Sequence changes in an antibody Fv designed against a bacterial DUF4258 domain-containing protein

Target, the DUF4258 domain-containing protein: MEIAISVTGVPIRLTYERWYHITENHDDLASCFHEVLEAVEKPDVVVRGNSGSYKAARNYGKKKWMVAVYREISKTDGFVITAYFLPTKPKGEVPWQRH

Starting Fv: VH: EVQLVESGGGLIQPGGSLRLSCVVSGFSVDDYNMSWIRQAPGKGLEWVSVIDFHGNTDYADSVKGRFTISRDSSQNTLYLQMNSLRAEDTAVYYCAREGLGLDAWGQGTLVTVSS VL: DIQMTQSPSPLSASVGDRVTITCQASQDIYDLLNWYQQKPGKAPKLLIHDASNLQAGVPSRFSGSGSGTDFTFTISSLQPEDIATYYCQQGSDYAFTFGGGTKVEIK

Structure prediction before any mutation:
């Protein structure tokens, strides 16, 4: 449905169906559809998630980091798994960082 | 058009080694995440290993340190090197491509580890 | 690893019956749950990806639902060609993990 290009050049899909699932229990994400895509496309840091996922994180102010968890399945396809806010940047191995 | 064909299975004694091959056609082995999945006779499915399109690898705990996944772009082939084989490794081994789900599978190759 | 608990196993039903198989994950896997059909001597075939999305060419009598930890697979009217073992699989984390399988038989 909507696509953000990851830092490795992979198109990452966020479908409205997936978005509805993500927001069912995350009131703080309401109206943040485009901010999730922005975090994937223009993160401050990408952290390796457990087990083959990545966490694209973008700072949106004091103690407010948008984290989009996504998977790349091929050179031409990937998808957002979930998203959430954190008070600090996510921890883990950092394959990519904005300079 | 998409095809995956496994080979290299056979009968081997415990402690032995075997290399499985999976020749793919209709796509490049480098463009997709590729997995090995196994199924012991009469049992369920167990994921074994993955190589992602970036070249990162991961393994089930039961095979870690003994099995190595790799690929060869020029031959469009996925490999599983299996060392220190045990009786519990007896299974049909499938290669599979990761799409939305594991959307393409080979027909499997049987590995029997028996004294 | 994420544990996948699948029930029932096995299942006997008559042609035309509604068949329901459930799958429970040990932690939240969002909607990243896939369903496979495996006939004897064959590789598994993906039927449904991401809880509810039918693969192309899969008959509409197959459906799936659920999110979080509880998922359901339904055959609305069992046909003779649907005799197989069905597996759920979480696609959230490596190691990917499968349910124990449900062998569907005609009684």

The site comprised a group of target strands, with neighbouring loops and a helix. In the starting design, the heavy chain lay along target Glu72 to Lys75 and reached Thr8, Val10 and Arg13. The light chain covered target Phe79 and Ile81, the loop at Ser51 and Gly52, and the helical Glu17 and Arg18. Numbering is sequential along each chain, and antibody residues are marked heavy or light.

All structures and effects on binding were computed, not measured. Each variant was built on, and compared with, the best design up to that point, called the working design.

For the light Leu32→Glu variant, predicted affinity declined sharply. The leucine, in CDR-L1, had rested against target Phe79 and Ile81, and with glutamate the Fv could not be placed reliably. The likely cause was the cost of burying a charge against hydrophobic side chains.

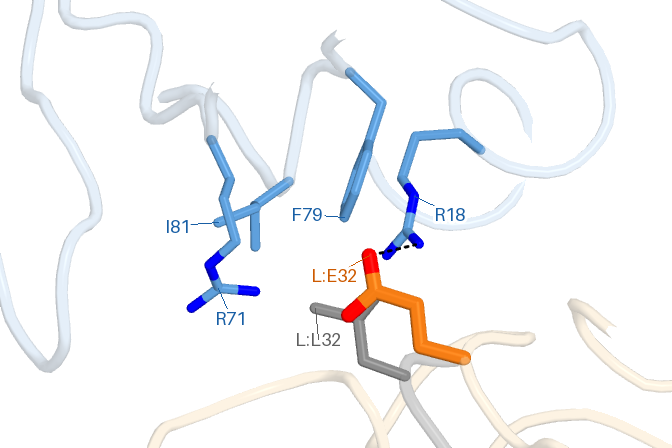
Light Leu32→Glu, with the old side chain gray, the new one orange, and target Arg18, Arg71, Phe79 and Ile81 blue. Each close-up shows one of several predicted models, with close polar atoms joined by dashes; the text follows the consensus of the predictions, so the two can differ.

The computed verdict on light Leu32→Phe + light Tyr94→Asp was weaker binding. Phenylalanine kept the contacts with target Phe79 and Ile81 and reached Arg18. In CDR-L3, aspartate formed a salt bridge with target Arg71 but gave up the packing against Gly52 and some hydrogen bonding to Ser51. Neither change could be blamed individually.

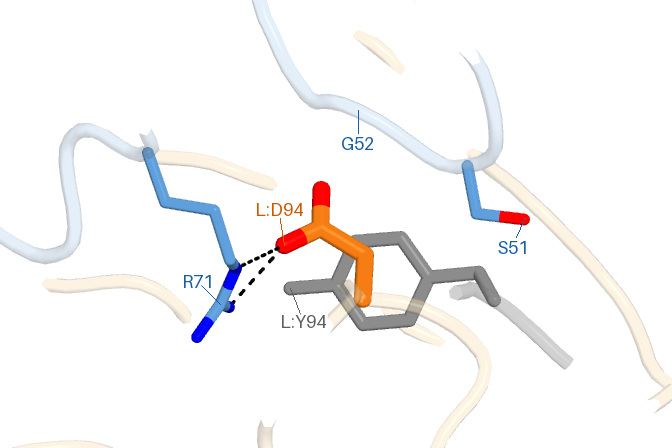
Light Tyr94→Asp beside target Ser51, Gly52 and Arg71.

The predicted effect of heavy Phe53→Trp on binding was about neutral. This CDR-H2 phenylalanine lay against target Val10 and the stretch from Glu72 to Lys75. Tryptophan kept most of that packing, lost target Ile73, and hydrogen-bonded to Glu72 and the Ser74 backbone. Gains and losses apparently cancelled, and phenylalanine was retained.

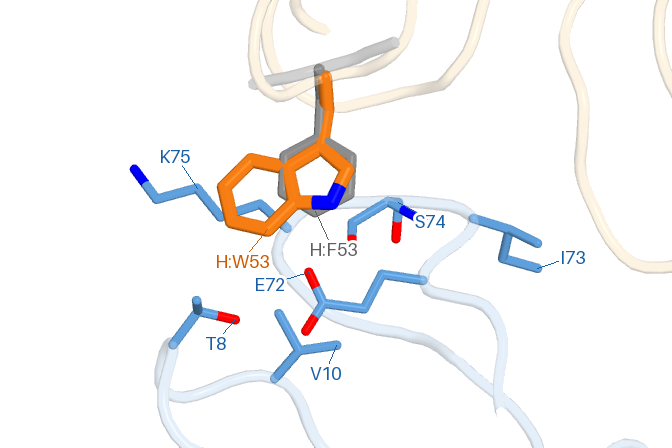
Heavy Phe53→Trp with target Thr8, Val10 and Glu72 to Lys75.

Relative to the working design, heavy Phe53→Asn + light Asn53→Tyr made the Fv a poorer predicted binder. The new asparagine hydrogen-bonded to target Glu72 and the Ser74 backbone but packed only against Ser74, while the CDR-L2 tyrosine gained a hydrogen bond to target Glu17. These polar contacts may have been too little to replace a broad aromatic surface.

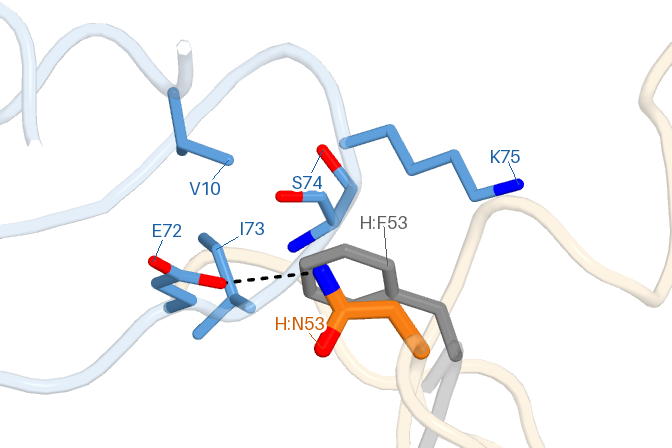
Heavy Phe53→Asn with target Val10 and Glu72 to Lys75.

For the heavy Leu100→Ser variant, modelled affinity improved. The CDR-H3 leucine had leaned on target Arg13 and Phe79, whereas serine hydrogen-bonded to Arg13. A small hydroxyl side chain plausibly suited the charged arginine better than a hydrocarbon did. This variant became the working design.

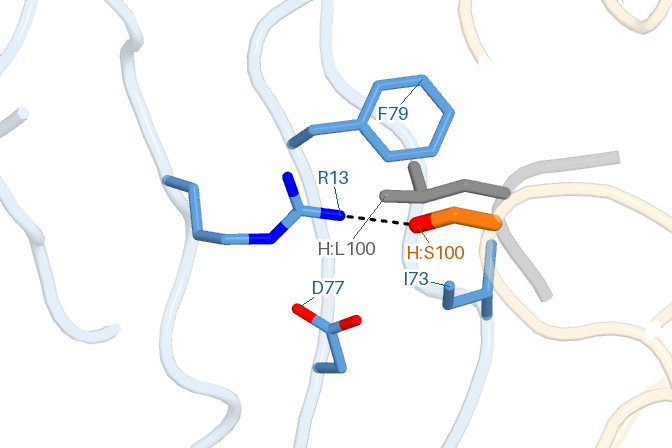
Heavy Leu100→Ser among target Arg13, Ile73, Asp77 and Phe79.

The verdict on light Asp93→Asn + light Tyr94→Gln was stronger predicted binding. Asparagine touched target Ser51 as aspartate had, but without the charge. The tyrosine had by then come to contact target Arg71 as well as the loop; glutamine released Arg71, stayed against Ser51 and Gly52, and paired its backbone with that of Ser51. The light Gly91 backbone also gained a hydrogen bond to target Arg71. CDR-L3 may have fitted the loop better, and both changes were carried forward.

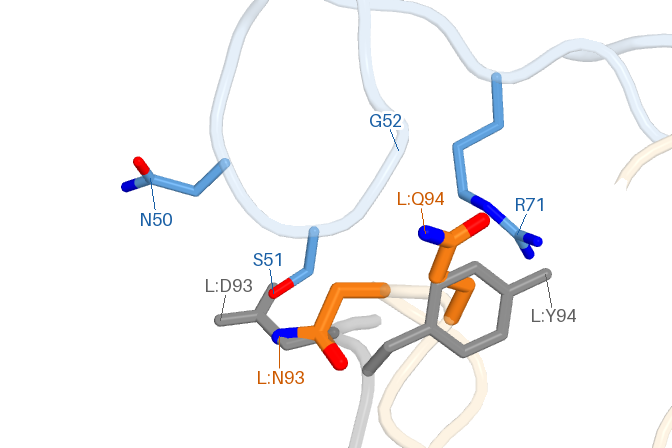
Light Asp93→Asn + light Tyr94→Gln with target Asn50, Ser51, Gly52 and Arg71.

The effect of heavy Phe53→Asp + light Gly91→Leu was a large reduction in predicted binding. No dependable complex emerged, so only the former contacts offered clues. Aspartate would replace aromatic packing with a negative charge near target Glu72, and leucine might crowd the place where the glycine backbone had bonded to target Arg71.

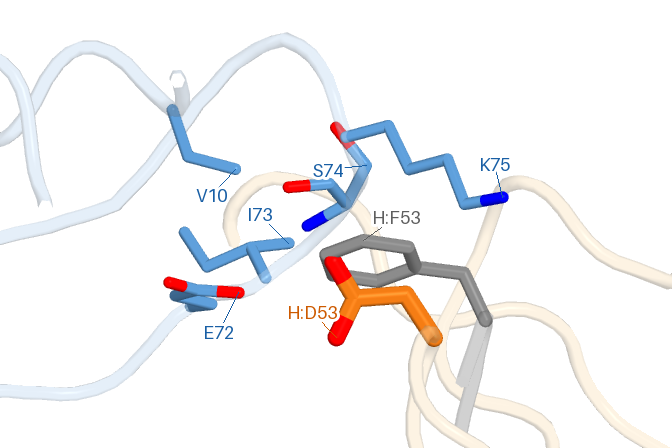
Heavy Phe53→Asp with target Val10 and Glu72 to Lys75.

Compared with the working design, heavy Asn33→Met was expected to bind less well. This CDR-H1 position kept its backbone pairing with target Ile73, and methionine packed against Arg71 and Ile73, but the hydrogen bond to the Glu72 backbone disappeared. Although CDR-H2 picked up contacts elsewhere, heavy Glu98 lost its salt bridge to target Arg71, and both it and heavy Phe53 came away from target Ile73. The compact amide probably helped seat the heavy chain on this strand.

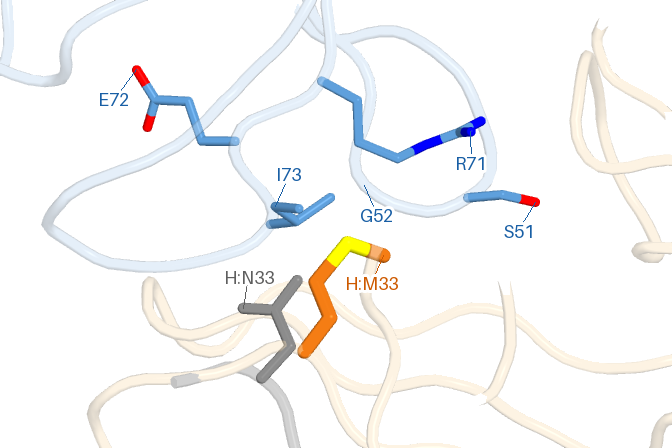
Heavy Asn33→Met near target Ser51, Gly52 and Arg71 to Ile73.

For the heavy Glu98→Ile + light Gln94→Asp variant, computed affinity fell steeply. The CDR-H3 glutamate had paired with target Arg71 and packed against Ile73, whereas isoleucine hardly reached either. Aspartate formed its own salt bridge to target Arg71 but lost contact with Gly52. Supplying the charge from the light chain was apparently no substitute for the earlier arrangement.

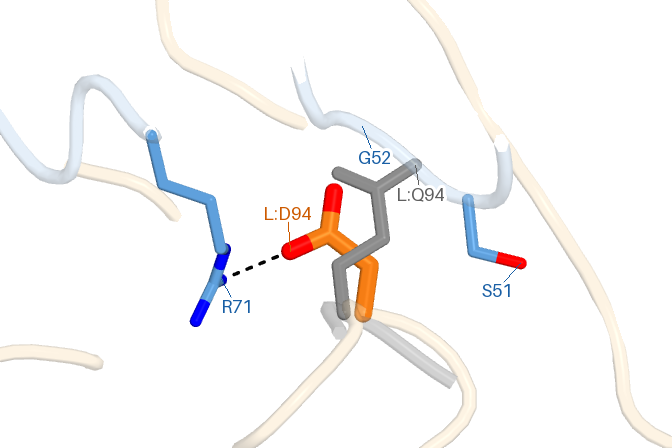
Light Gln94→Asp beside target Ser51, Gly52 and Arg71.

The modelled verdict on heavy Asp58→Ala + light Ser92→Leu was essentially unchanged binding. The CDR-H2 aspartate had only grazed target Ser51, and alanine made no lasting contact. Leucine packed against target Ile81, which serine had scarcely reached. Either both effects were small or they offset each other, and neither change was kept.

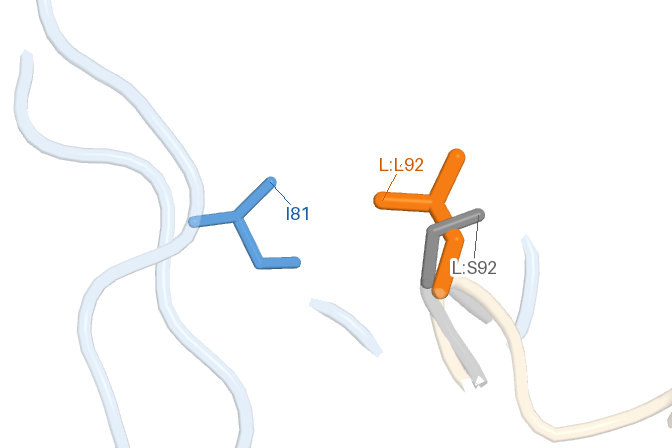
Light Ser92→Leu next to target Ile81.

The predicted effect of heavy Asn33→Trp + light Gln94→Ser was a severe loss of binding. The asparagine had held target Glu72 and Ile73, and the glutamine target Ser51 and Gly52, but the variant had no trustworthy binding position. Tryptophan may have been too bulky to fit against the strand, although serine could also have contributed.

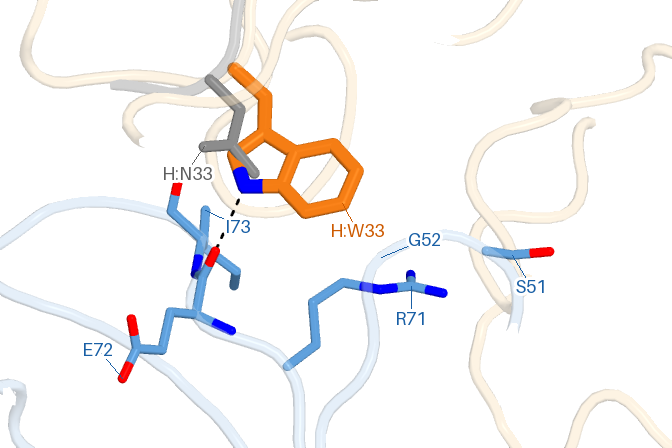
Heavy Asn33→Trp near target Ser51, Gly52 and Arg71 to Ile73.

Relative to the working design, heavy Asn33→Trp + light Phe96→Tyr gave a far poorer predicted binder. Placement on the target was again uncertain. The CDR-L3 phenylalanine had merely brushed target Arg71, so suspicion fell on the tryptophan shared with the preceding variant, though it was never tested alone.

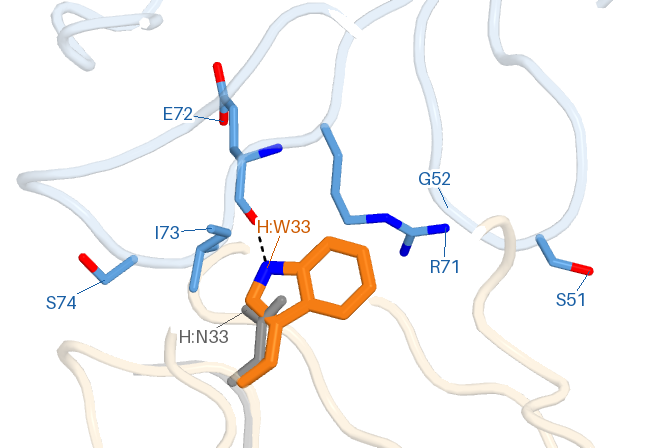
Heavy Asn33→Trp near target Ser51, Gly52 and Arg71 to Ser74.

For the heavy Tyr32→Gln + heavy Asn33→Ile variant, expected affinity dropped greatly. Glutamine made only glancing contact where tyrosine had lain against target Ser74. Isoleucine still touched target Ile73, but the hydrogen bonds to the Glu72 and Ile73 backbones were gone. Heavy Asp31 and Glu98 also lost packing, which suggested that the heavy chain had loosened along the strand.

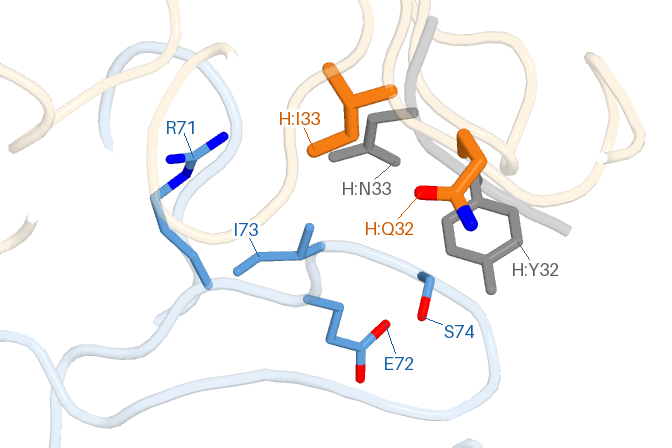
Heavy Tyr32→Gln + heavy Asn33→Ile along target Arg71 to Ser74.

The computed verdict on heavy Asp31→Glu + light Asn93→Tyr was weaker binding. Glutamate preserved the CDR-H1 backbone bond to target Lys75 but lost the salt bridge and packing, despite carrying the same charge. Tyrosine extended from target Ser51 to Ser53 and Ile81. The longer acid may have been poorly placed for the lysine, though its effect was not isolated.

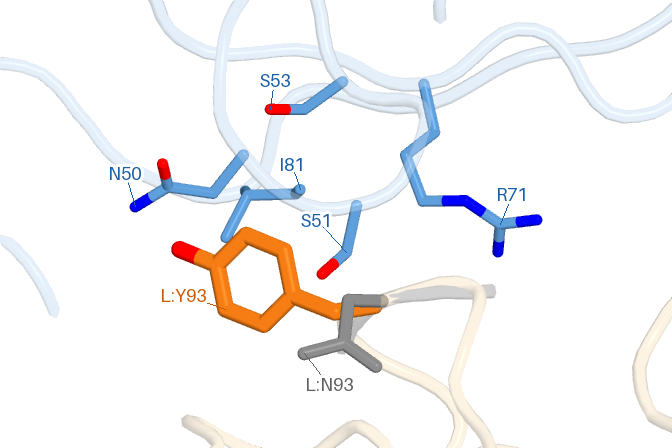
Light Asn93→Tyr among target Asn50, Ser51, Ser53, Arg71 and Ile81.

The effect of heavy Asp31→Asn + heavy Glu98→Asn on modelled binding was a large reduction. Heavy Asn31 still hydrogen-bonded to target Lys75, while heavy Asn98 only skimmed target Ile73. The salt bridges to target Lys75 and Arg71 were both lost, and hydrogen bonds gained elsewhere apparently could not make up for them.

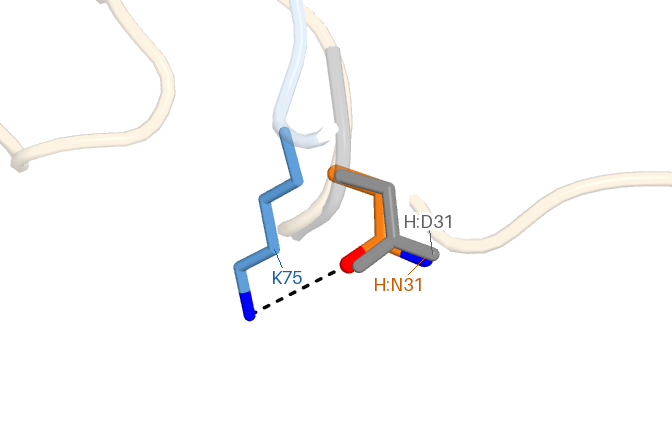
Heavy Asp31→Asn facing target Lys75.

Against the working design, light Tyr30→Lys + light Ser92→Val made the Fv a better predicted binder. The CDR-L1 tyrosine had spanned target His21, Ile81 and Thr82, whereas lysine lay along the helix at His21 and Ile22. Valine, like serine, made only marginal contact with target Arg71 and Ile81. The contacts did not clearly explain the gain, and both changes were kept.

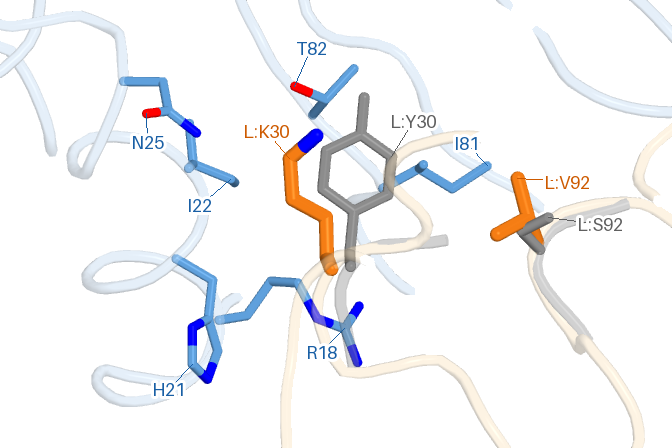
Light Tyr30→Lys + light Ser92→Val with target Arg18, His21, Ile22, Ile81 and Thr82.

That variant was the best overall, combining heavy Leu100→Ser with light Tyr30→Lys, Ser92→Val, Asp93→Asn and Tyr94→Gln. It was predicted to bind far better than the starting Fv, and its interface was modelled with confidence.

Final Fv: VH: EVQLVESGGGLIQPGGSLRLSCVVSGFSVDDYNMSWIRQAPGKGLEWVSVIDFHGNTDYADSVKGRFTISRDSSQNTLYLQMNSLRAEDTAVYYCAREGSGLDAWGQGTLVTVSS VL: DIQMTQSPSPLSASVGDRVTITCQASQDIKDLLNWYQQKPGKAPKLLIHDASNLQAGVPSRFSGSGSGTDFTFTISSLQPEDIATYYCQQGVNQAFTFGGGTKVEIK

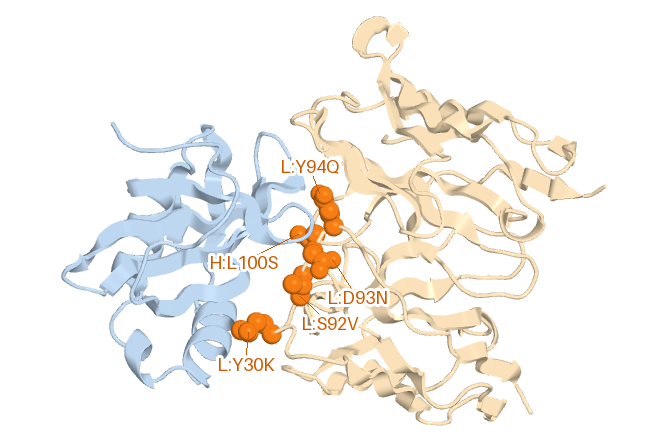
The final complex, with the target pale blue, the Fv pale orange and the changed side chains as orange spheres.

Taken together, the predictions favored a binder that followed the target backbone from Glu72 to Lys75 and answered the positive charges on either side. This called for a compact amide at heavy position 33, aspartate at heavy 31 for target Lys75, glutamate at heavy 98 for target Arg71, and an aromatic ring at heavy 53. Hydrophobic light Leu32 suited target Phe79 and Ile81, while light Asp31 and Asp50, which were never varied, paired with target Arg18.

The predicted gains came around this core: a small polar residue at heavy 100, neutral amides together at light 93 and 94, and lysine at light 30 together with valine at light 92. The predictions argued against an acid at light 32 and against bulky or hydrophobic residues at heavy 33. On the evidence of paired changes only, they also disfavored small polar residues at heavy 53, aspartate at light 94, and loss of the heavy chain's salt bridges.